# Substitutions in an antibody Fv against a *Staphylococcus warneri* monooxygenase

The target was antibiotic biosynthesis monooxygenase from *Staphylococcus warneri*.

Target sequence: MEDKRLFYNQPGVVIKMKAKEGRGQELFDLCLKAKHLEELGIDDPTDWVLCRSDEDNDVLLAFEFFRSDEAKDNHYSKPSTEDETNEIMELLADIPQRIDTHIVYSSETEK

Starting Fv, numbered sequentially along each chain: VH: QVQLVQSGAEVKKPGASVKVSCKAFGYTSHNDFIHWVRQAPGQGLEWVGWIFTSNDQSNYAQKFQGRVTMTRDTSISTAYMELSRLRSDDTAVYYCARQEIFQIERQIWGQGTMVTVSS VL: DIQMTQSPSSVSASVGDRVTIACRASESNFGAVNWYQQRPGKAPQLLIYAISNLASGVPSRFSGSGSGTDFTLTINSLQPEDFATYYCQQASLLPYTFGGGTKLEIK

Computed backbone of the complex, before any changes:
Amino acid sequence: MEDKRLFYNQPGVVIKMKAKEGRGQELFDLCLKAKHLEELGIDDPTDWVLCRSDEDNDVLLAFEFFRSDEAKDNHYSKPSTEDETNEIMELLADIPQRIDTHIVYSSETEK
Amino acid sequence: QVQLVQSGAEVKKPGASVKVSCKAFGYTSHNDFIHWVRQAPGQGLEWVGWIFTSNDQSNYAQKFQGRVTMTRDTSISTAYMELSRLRSDDTAVYYCARQEIFQIERQIWGQGTMVTVSS
Amino acid sequence: DIQMTQSPSSVSASVGDRVTIACRASESNFGAVNWYQQRPGKAPQLLIYAISNLASGVPSRFSGSGSGTDFTLTINSLQPEDFATYYCQQASLLPYTFGGGTKLEIK
């Protein structure tokens, strides 16, 4: 079946990450690499966007949208290795912040 | 059954140090942050800092910088908080709390450790 | 440091009531605002994370809302086990800071 994208009530997250001073580009590169290595499974995002804050280039925002609430929960319940987590923590100044969302409107829903 | 069990109550004199332990049971944990939060008698909660248990990275609230040290021993799944140069206003219950890097909905708190500083 | 100002400091209510507790941040933040419940003699427990999300095992009578600098915790149909002290917390910027607490007492 073809996946729906950016539909009404689609669950997602916004993740804010603060890199250590001057390490924002390294954090972006690491996150981009990680997103490209994800398989296109039912628990992986249907869409994702990585943004850098104009106010602070060491701040990265990740927007992710999932097929369902279950897919989102399964995606974030997967264990990661110590090496993977240590790699991202090396670049971070603080614990990532996560805000859970649901789409209430998207220009895709007009089509 | 995931559980954090803290060391017992301590009575200290001003100028001494205290080291509180926080041992994890019922899981093989990695990718965890251990927060330390204190509560003076009859008062609210105060964040002391966190330690990332995989590699010793830590952050302390500025008021504790230079007096607090957070460490861990992964071989026994135990985190520690040491507070030096104690004074009477350090009298509080000290809690540890576990948080995973991306799963904040599941936090586990220790039972608390009363530290009393009196002359 | 971001100051979190909680109101009221205490509230007296009956089982079945609806209670609302307010929390104001001294400056705008990204919305990493959490709520904790602490029963007498017990450790705090996470109730709400990121403004409005229920922590694991928390009953649906609890809800959170807010934006910018103003946040609220609402308890619908108060139960006997809900008599406790409630704390808001911002975890957007270091150092993390708690509100002063709201003690909810049985009337």

All structures and binding outcomes below were computed predictions, with no experimental measurements behind them.

## Trial 1: heavy F to Y at position 52 and Q to N at position 57

In predicted binding, these substitutions left the Fv about on par with the starting design, which remained the current lead. Heavy F52 had rested against target T85 and M89; tyrosine kept M89 and hydrogen-bonded to target N86. Heavy N57 bonded to the backbone of target M89 and L92, which glutamine had only grazed. The added bonds brought no evident advantage.

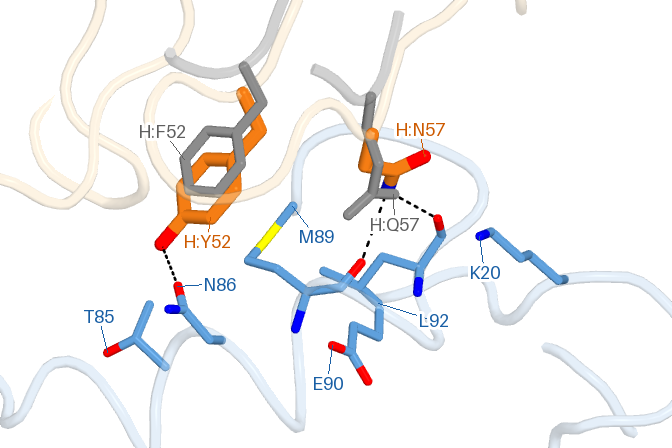
Heavy F to Y at position 52 and Q to N at position 57 near target T85, N86, M89 and L92, with old side chains gray, new ones orange and target residues blue. Only one of the repeated predictions is pictured each time, with dashes for its possible hydrogen bonds; the text follows the consensus of the predictions, so the two can differ.

## Trial 2: heavy W to E at position 50 and Q to W at position 103

When these substitutions were introduced, predicted binding declined sharply. Heavy W50 had hydrogen-bonded to target D94 and lain against I95, while heavy Q103 met target Y76 and S77. The variant could not be placed reliably. Glutamate may have repelled D94, but the tryptophan's bulk could also have been responsible.

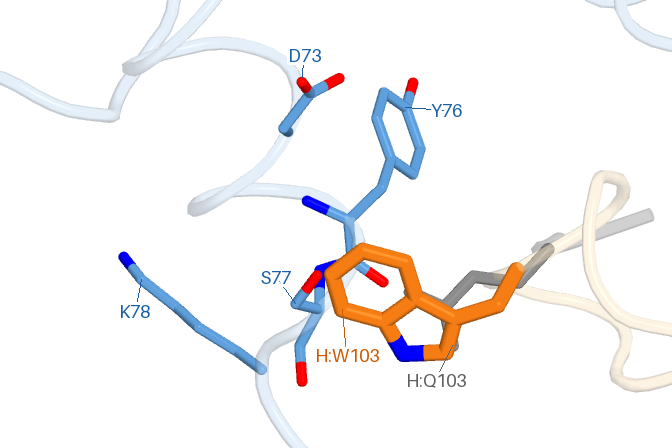
Heavy Q to W at position 103, overlaid on the earlier pose near target Y76 and S77.

## Trial 3: heavy F to M at position 33 and light F to W at position 30

According to the structural model, this pair decreased binding. Heavy M33 retained target I95 but lost M89. Light F30 had covered target V14, K16, L61 and I99, a largely hydrophobic strand surface, whereas tryptophan held only K16. Either loss of packing could have mattered.

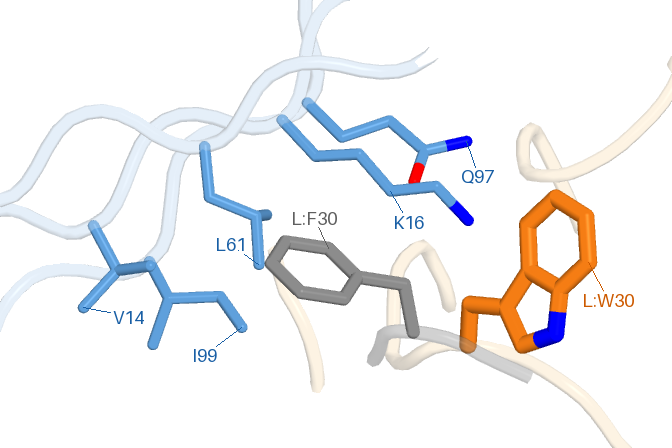
Light F to W at position 30 beside target V14, K16, L61 and I99.

## Trial 4: heavy Q to N at position 57

This substitution alone left predicted binding essentially unchanged. The shorter CDR-H2 amide again bonded to the backbone of target M89 and L92. Heavy N55 gained a hydrogen bond to target E90, but heavy N59 lost its bond to target A93, perhaps offsetting the gains.

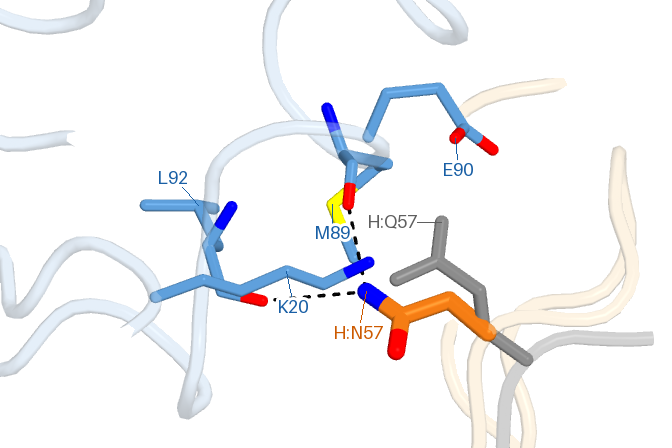
Heavy Q to N at position 57 near target M89, E90 and L92.

## Trial 5: heavy F to D at position 33 and I to Y at position 101

The predicted change in binding was a large decrease. Heavy F33 and I101 had together covered target T85, M89, I95 and P96, and no dependable arrangement emerged for the variant. A charge beside this mostly nonpolar patch, or a larger ring in CDR-H3, may have disrupted the fit.

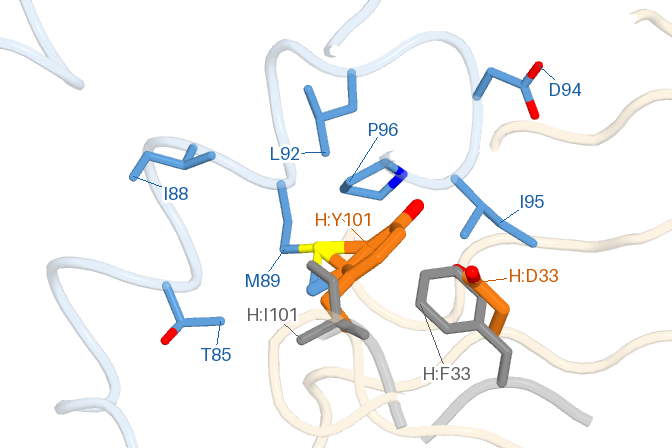
Heavy F to D at position 33 and I to Y at position 101 near target T85, M89, I95 and P96.

## Trial 6: heavy F to Y at position 33

In modelled binding, this substitution made the Fv inferior to the current lead. The CDR-H1 ring still contacted target M89 and I95, so the contacts did not explain the decline. Burying a hydroxyl among hydrophobic side chains may have carried a cost.

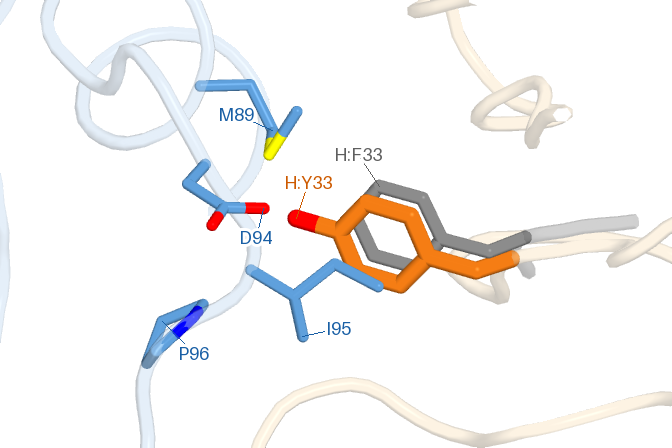
Heavy F to Y at position 33 beside target M89 and I95.

## Trial 7: light Y to F at position 96

With this substitution, predicted binding fell steeply. Light Y96, in CDR-L3, had both leaned on target D94 and hydrogen-bonded to it. Phenylalanine lacked only the hydroxyl, yet the complex could no longer be modelled with confidence, suggesting that D94 needed a polar partner here.

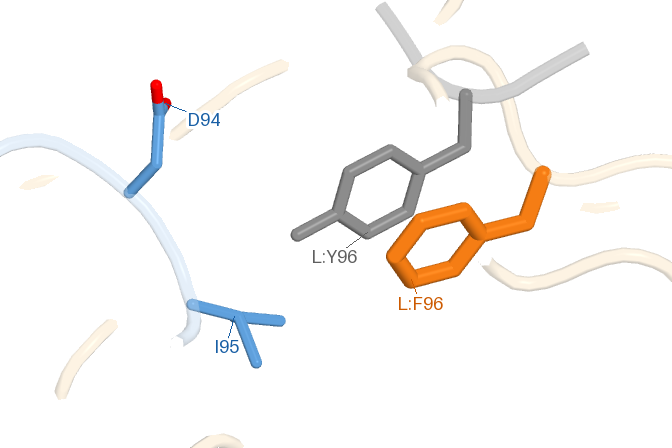
Light Y to F at position 96 near target D94 and I95.

## Trial 8: light G to L at position 31

The model indicated that this substitution left binding largely unaffected. Leucine in CDR-L1 settled against target I99, which glycine had scarcely reached. In a possible trade, light F30 lost target L61, and hydrogen bonds from light A91 to target Q97 and heavy Q103 to target S77 disappeared.

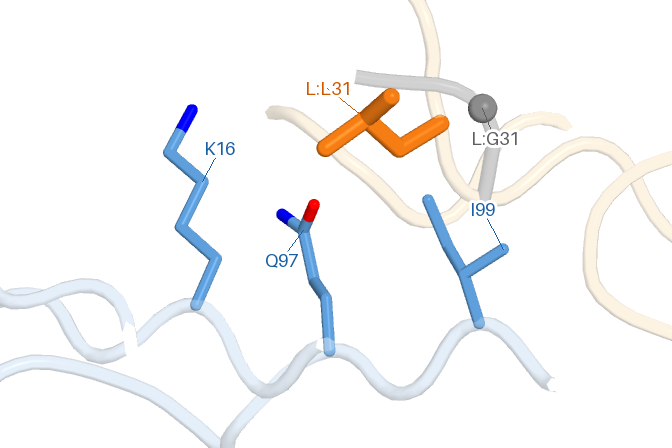
Light G to L at position 31 near target K16, Q97 and I99.

## Trial 9: heavy H to V at position 35 and light S to A at position 92

These substitutions left computed binding about the same. Heavy H35 had only brushed target I95, and valine made no lasting contact. Light A92 lost the backbone hydrogen bond that serine had made to target Q97. Other contacts shifted, with heavy F52 exchanging target T85 for L92, without apparent net effect.

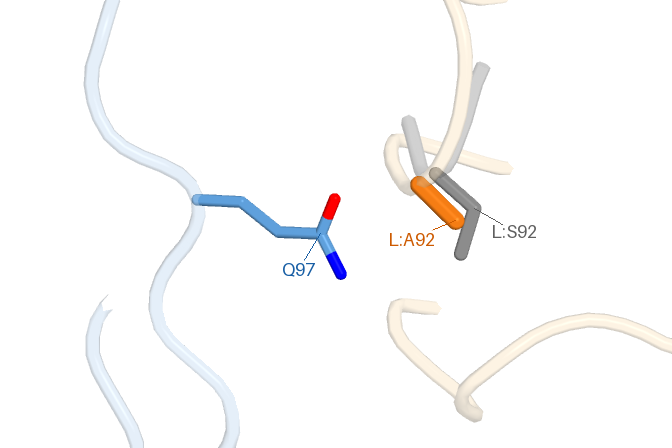
Light S to A at position 92 near target Q97, with the old binder overlaid on the new pose.

## Trial 10: light L to K at position 93

No appreciable change in binding was predicted. Leucine and lysine both merely skimmed target Q97, so this CDR-L3 side chain probably lay too far outside the interface for its charge to matter.

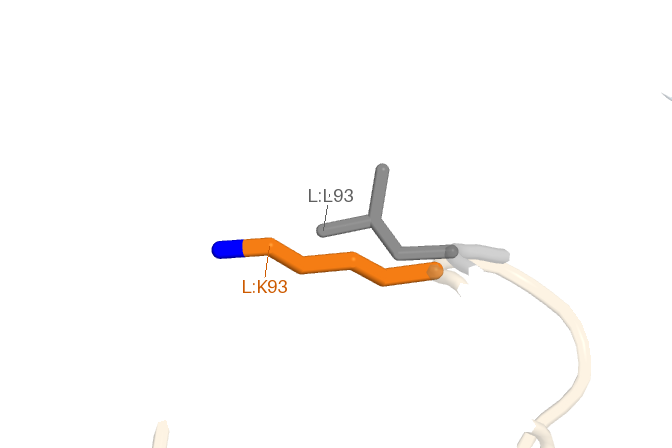
Light L to K at position 93, with no target residue close enough to be drawn.

## Trial 11: heavy F to W at position 33 and light L to Y at position 93

In expected binding, this pair put the Fv below the current lead. Heavy W33 kept target M89 and I95 and added P96, but heavy N59 lost its bond to target A93. Light Y93 made no stable contact where leucine had grazed target Q97. The larger indole may have displaced its neighbors, although neither substitution was tested alone.

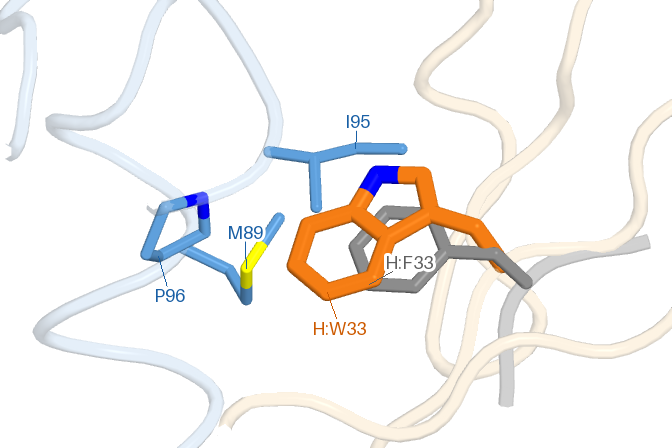
Heavy F to W at position 33 beside target M89, I95 and P96.

## Trial 12: light Y to R at position 96

When this substitution was introduced, predicted binding improved, and the variant became the current lead. Arginine formed a salt bridge with target D94 in place of tyrosine's hydrogen bond and packing, while heavy F52 gained contact with target N86. Taken with the phenylalanine result, this suggested that the carboxylate favored a hydrogen-bond donor, especially a positively charged one.

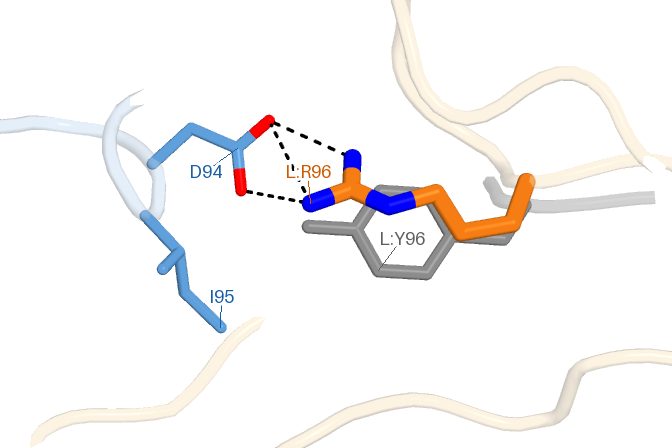
Light Y to R at position 96 near target D94 and I95.

## Trial 13: heavy Q to D at position 57

According to the model, this substitution decreased binding. In the current lead, heavy Q57 now lay against target M89 and bonded to the backbone of M89 and L92. Aspartate instead formed a salt bridge with target K20, and heavy N31, W50 and F52 lost contacts with target S80, I95 and T85, respectively. Since asparagine had been tolerated earlier, the charge or the missing amide donor seemed a likelier cause than length.

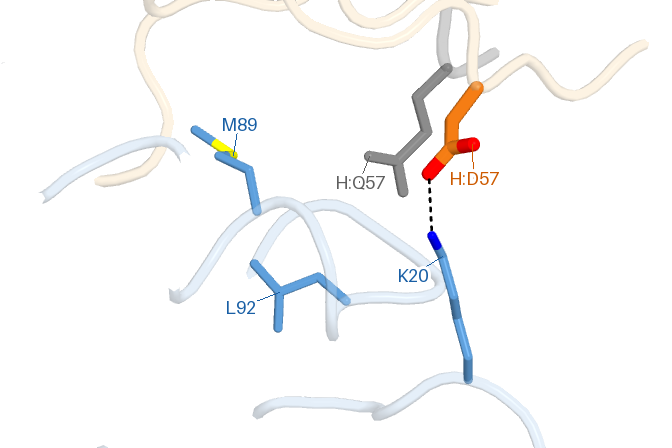
Heavy Q to D at position 57 near target K20, M89 and L92.

## Trial 14: heavy W to M at position 50 and F to L at position 52

These substitutions greatly weakened predicted binding. Heavy M50 still touched target D94 and I95 but lacked tryptophan's hydrogen bond to D94 and its contact with M89. Heavy L52 left target T85, N86 and M89 for A93 and D94, and heavy S54 lost its bonds to target E82 and N86. One or both aromatic side chains probably braced CDR-H2 against the target helix.

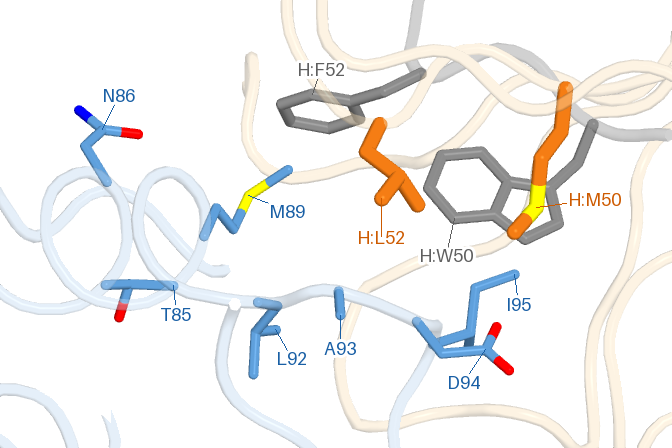
Heavy W to M at position 50 and F to L at position 52 near target N86, M89, D94 and I95.

## Trial 15: heavy F to Y at position 52 and light Y to D at position 49

The predicted change in binding was an increase, and both substitutions entered the current lead. Heavy Y52 preserved the packing against target T85, N86 and M89 while hydrogen-bonding to the side chain and backbone of N86. Light Y49, a framework residue, had lightly touched target R98 and D100; aspartate made no persistent contact. The new bonds offered a plausible explanation, but neither substitution was isolated, and the pair containing heavy Y52 in trial 1 had brought no gain.

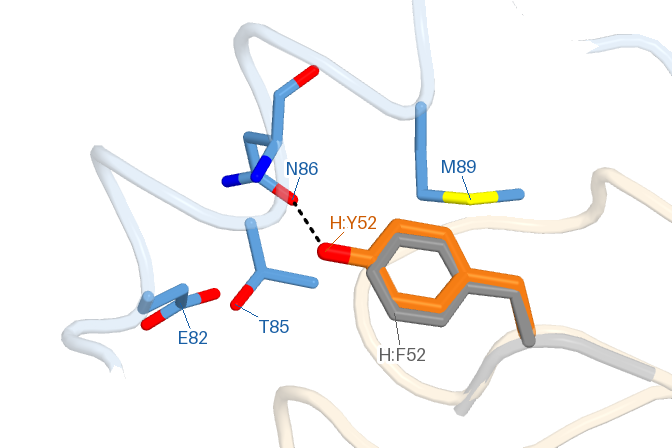
Heavy F to Y at position 52 beside target T85, N86 and M89.

## The resulting design

The best design carried light Y to R at position 96, heavy F to Y at position 52 and light Y to D at position 49. It was predicted to bind far better than the start, with moderate confidence in the modelled interface.

Final sequence: VH: QVQLVQSGAEVKKPGASVKVSCKAFGYTSHNDFIHWVRQAPGQGLEWVGWIYTSNDQSNYAQKFQGRVTMTRDTSISTAYMELSRLRSDDTAVYYCARQEIFQIERQIWGQGTMVTVSS VL: DIQMTQSPSSVSASVGDRVTIACRASESNFGAVNWYQQRPGKAPQLLIDAISNLASGVPSRFSGSGSGTDFTLTINSLQPEDFATYYCQQASLLPRTFGGGTKLEIK

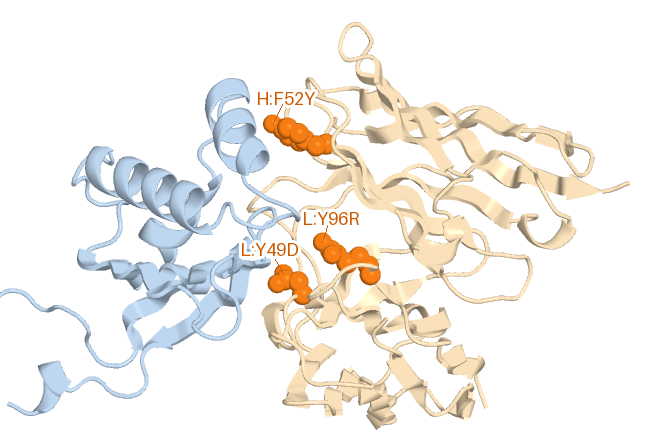
The whole final complex, with the target pale blue, the binder pale orange and side chains differing from the start as orange spheres.

## What the predictions favored

The predictions favored a binder centered on target M89, D94 and I95. Target D94 was best served by arginine at light 96, alongside the indole donor of heavy W50. The hydrophobic patch of target M89, I95 and P96 suited phenylalanine at heavy 33 with heavy I101 nearby. The target helix suited an aromatic ring at heavy 52, possibly with a hydroxyl for N86, and a neutral amide was preferred at heavy 57. Light F30 and heavy F102 extended the aromatic packing onto the target strands, although the latter was never varied.

The predictions argued against removing the donor at light 96, adding a hydroxyl at heavy 33 or placing an acid at heavy 57. Paired substitutions also cautioned, less specifically, against other replacements of heavy F33 and against altering heavy W50, I101, Q103 or light F30. An added contact, even a salt bridge, often gave no predicted benefit when existing contacts were lost.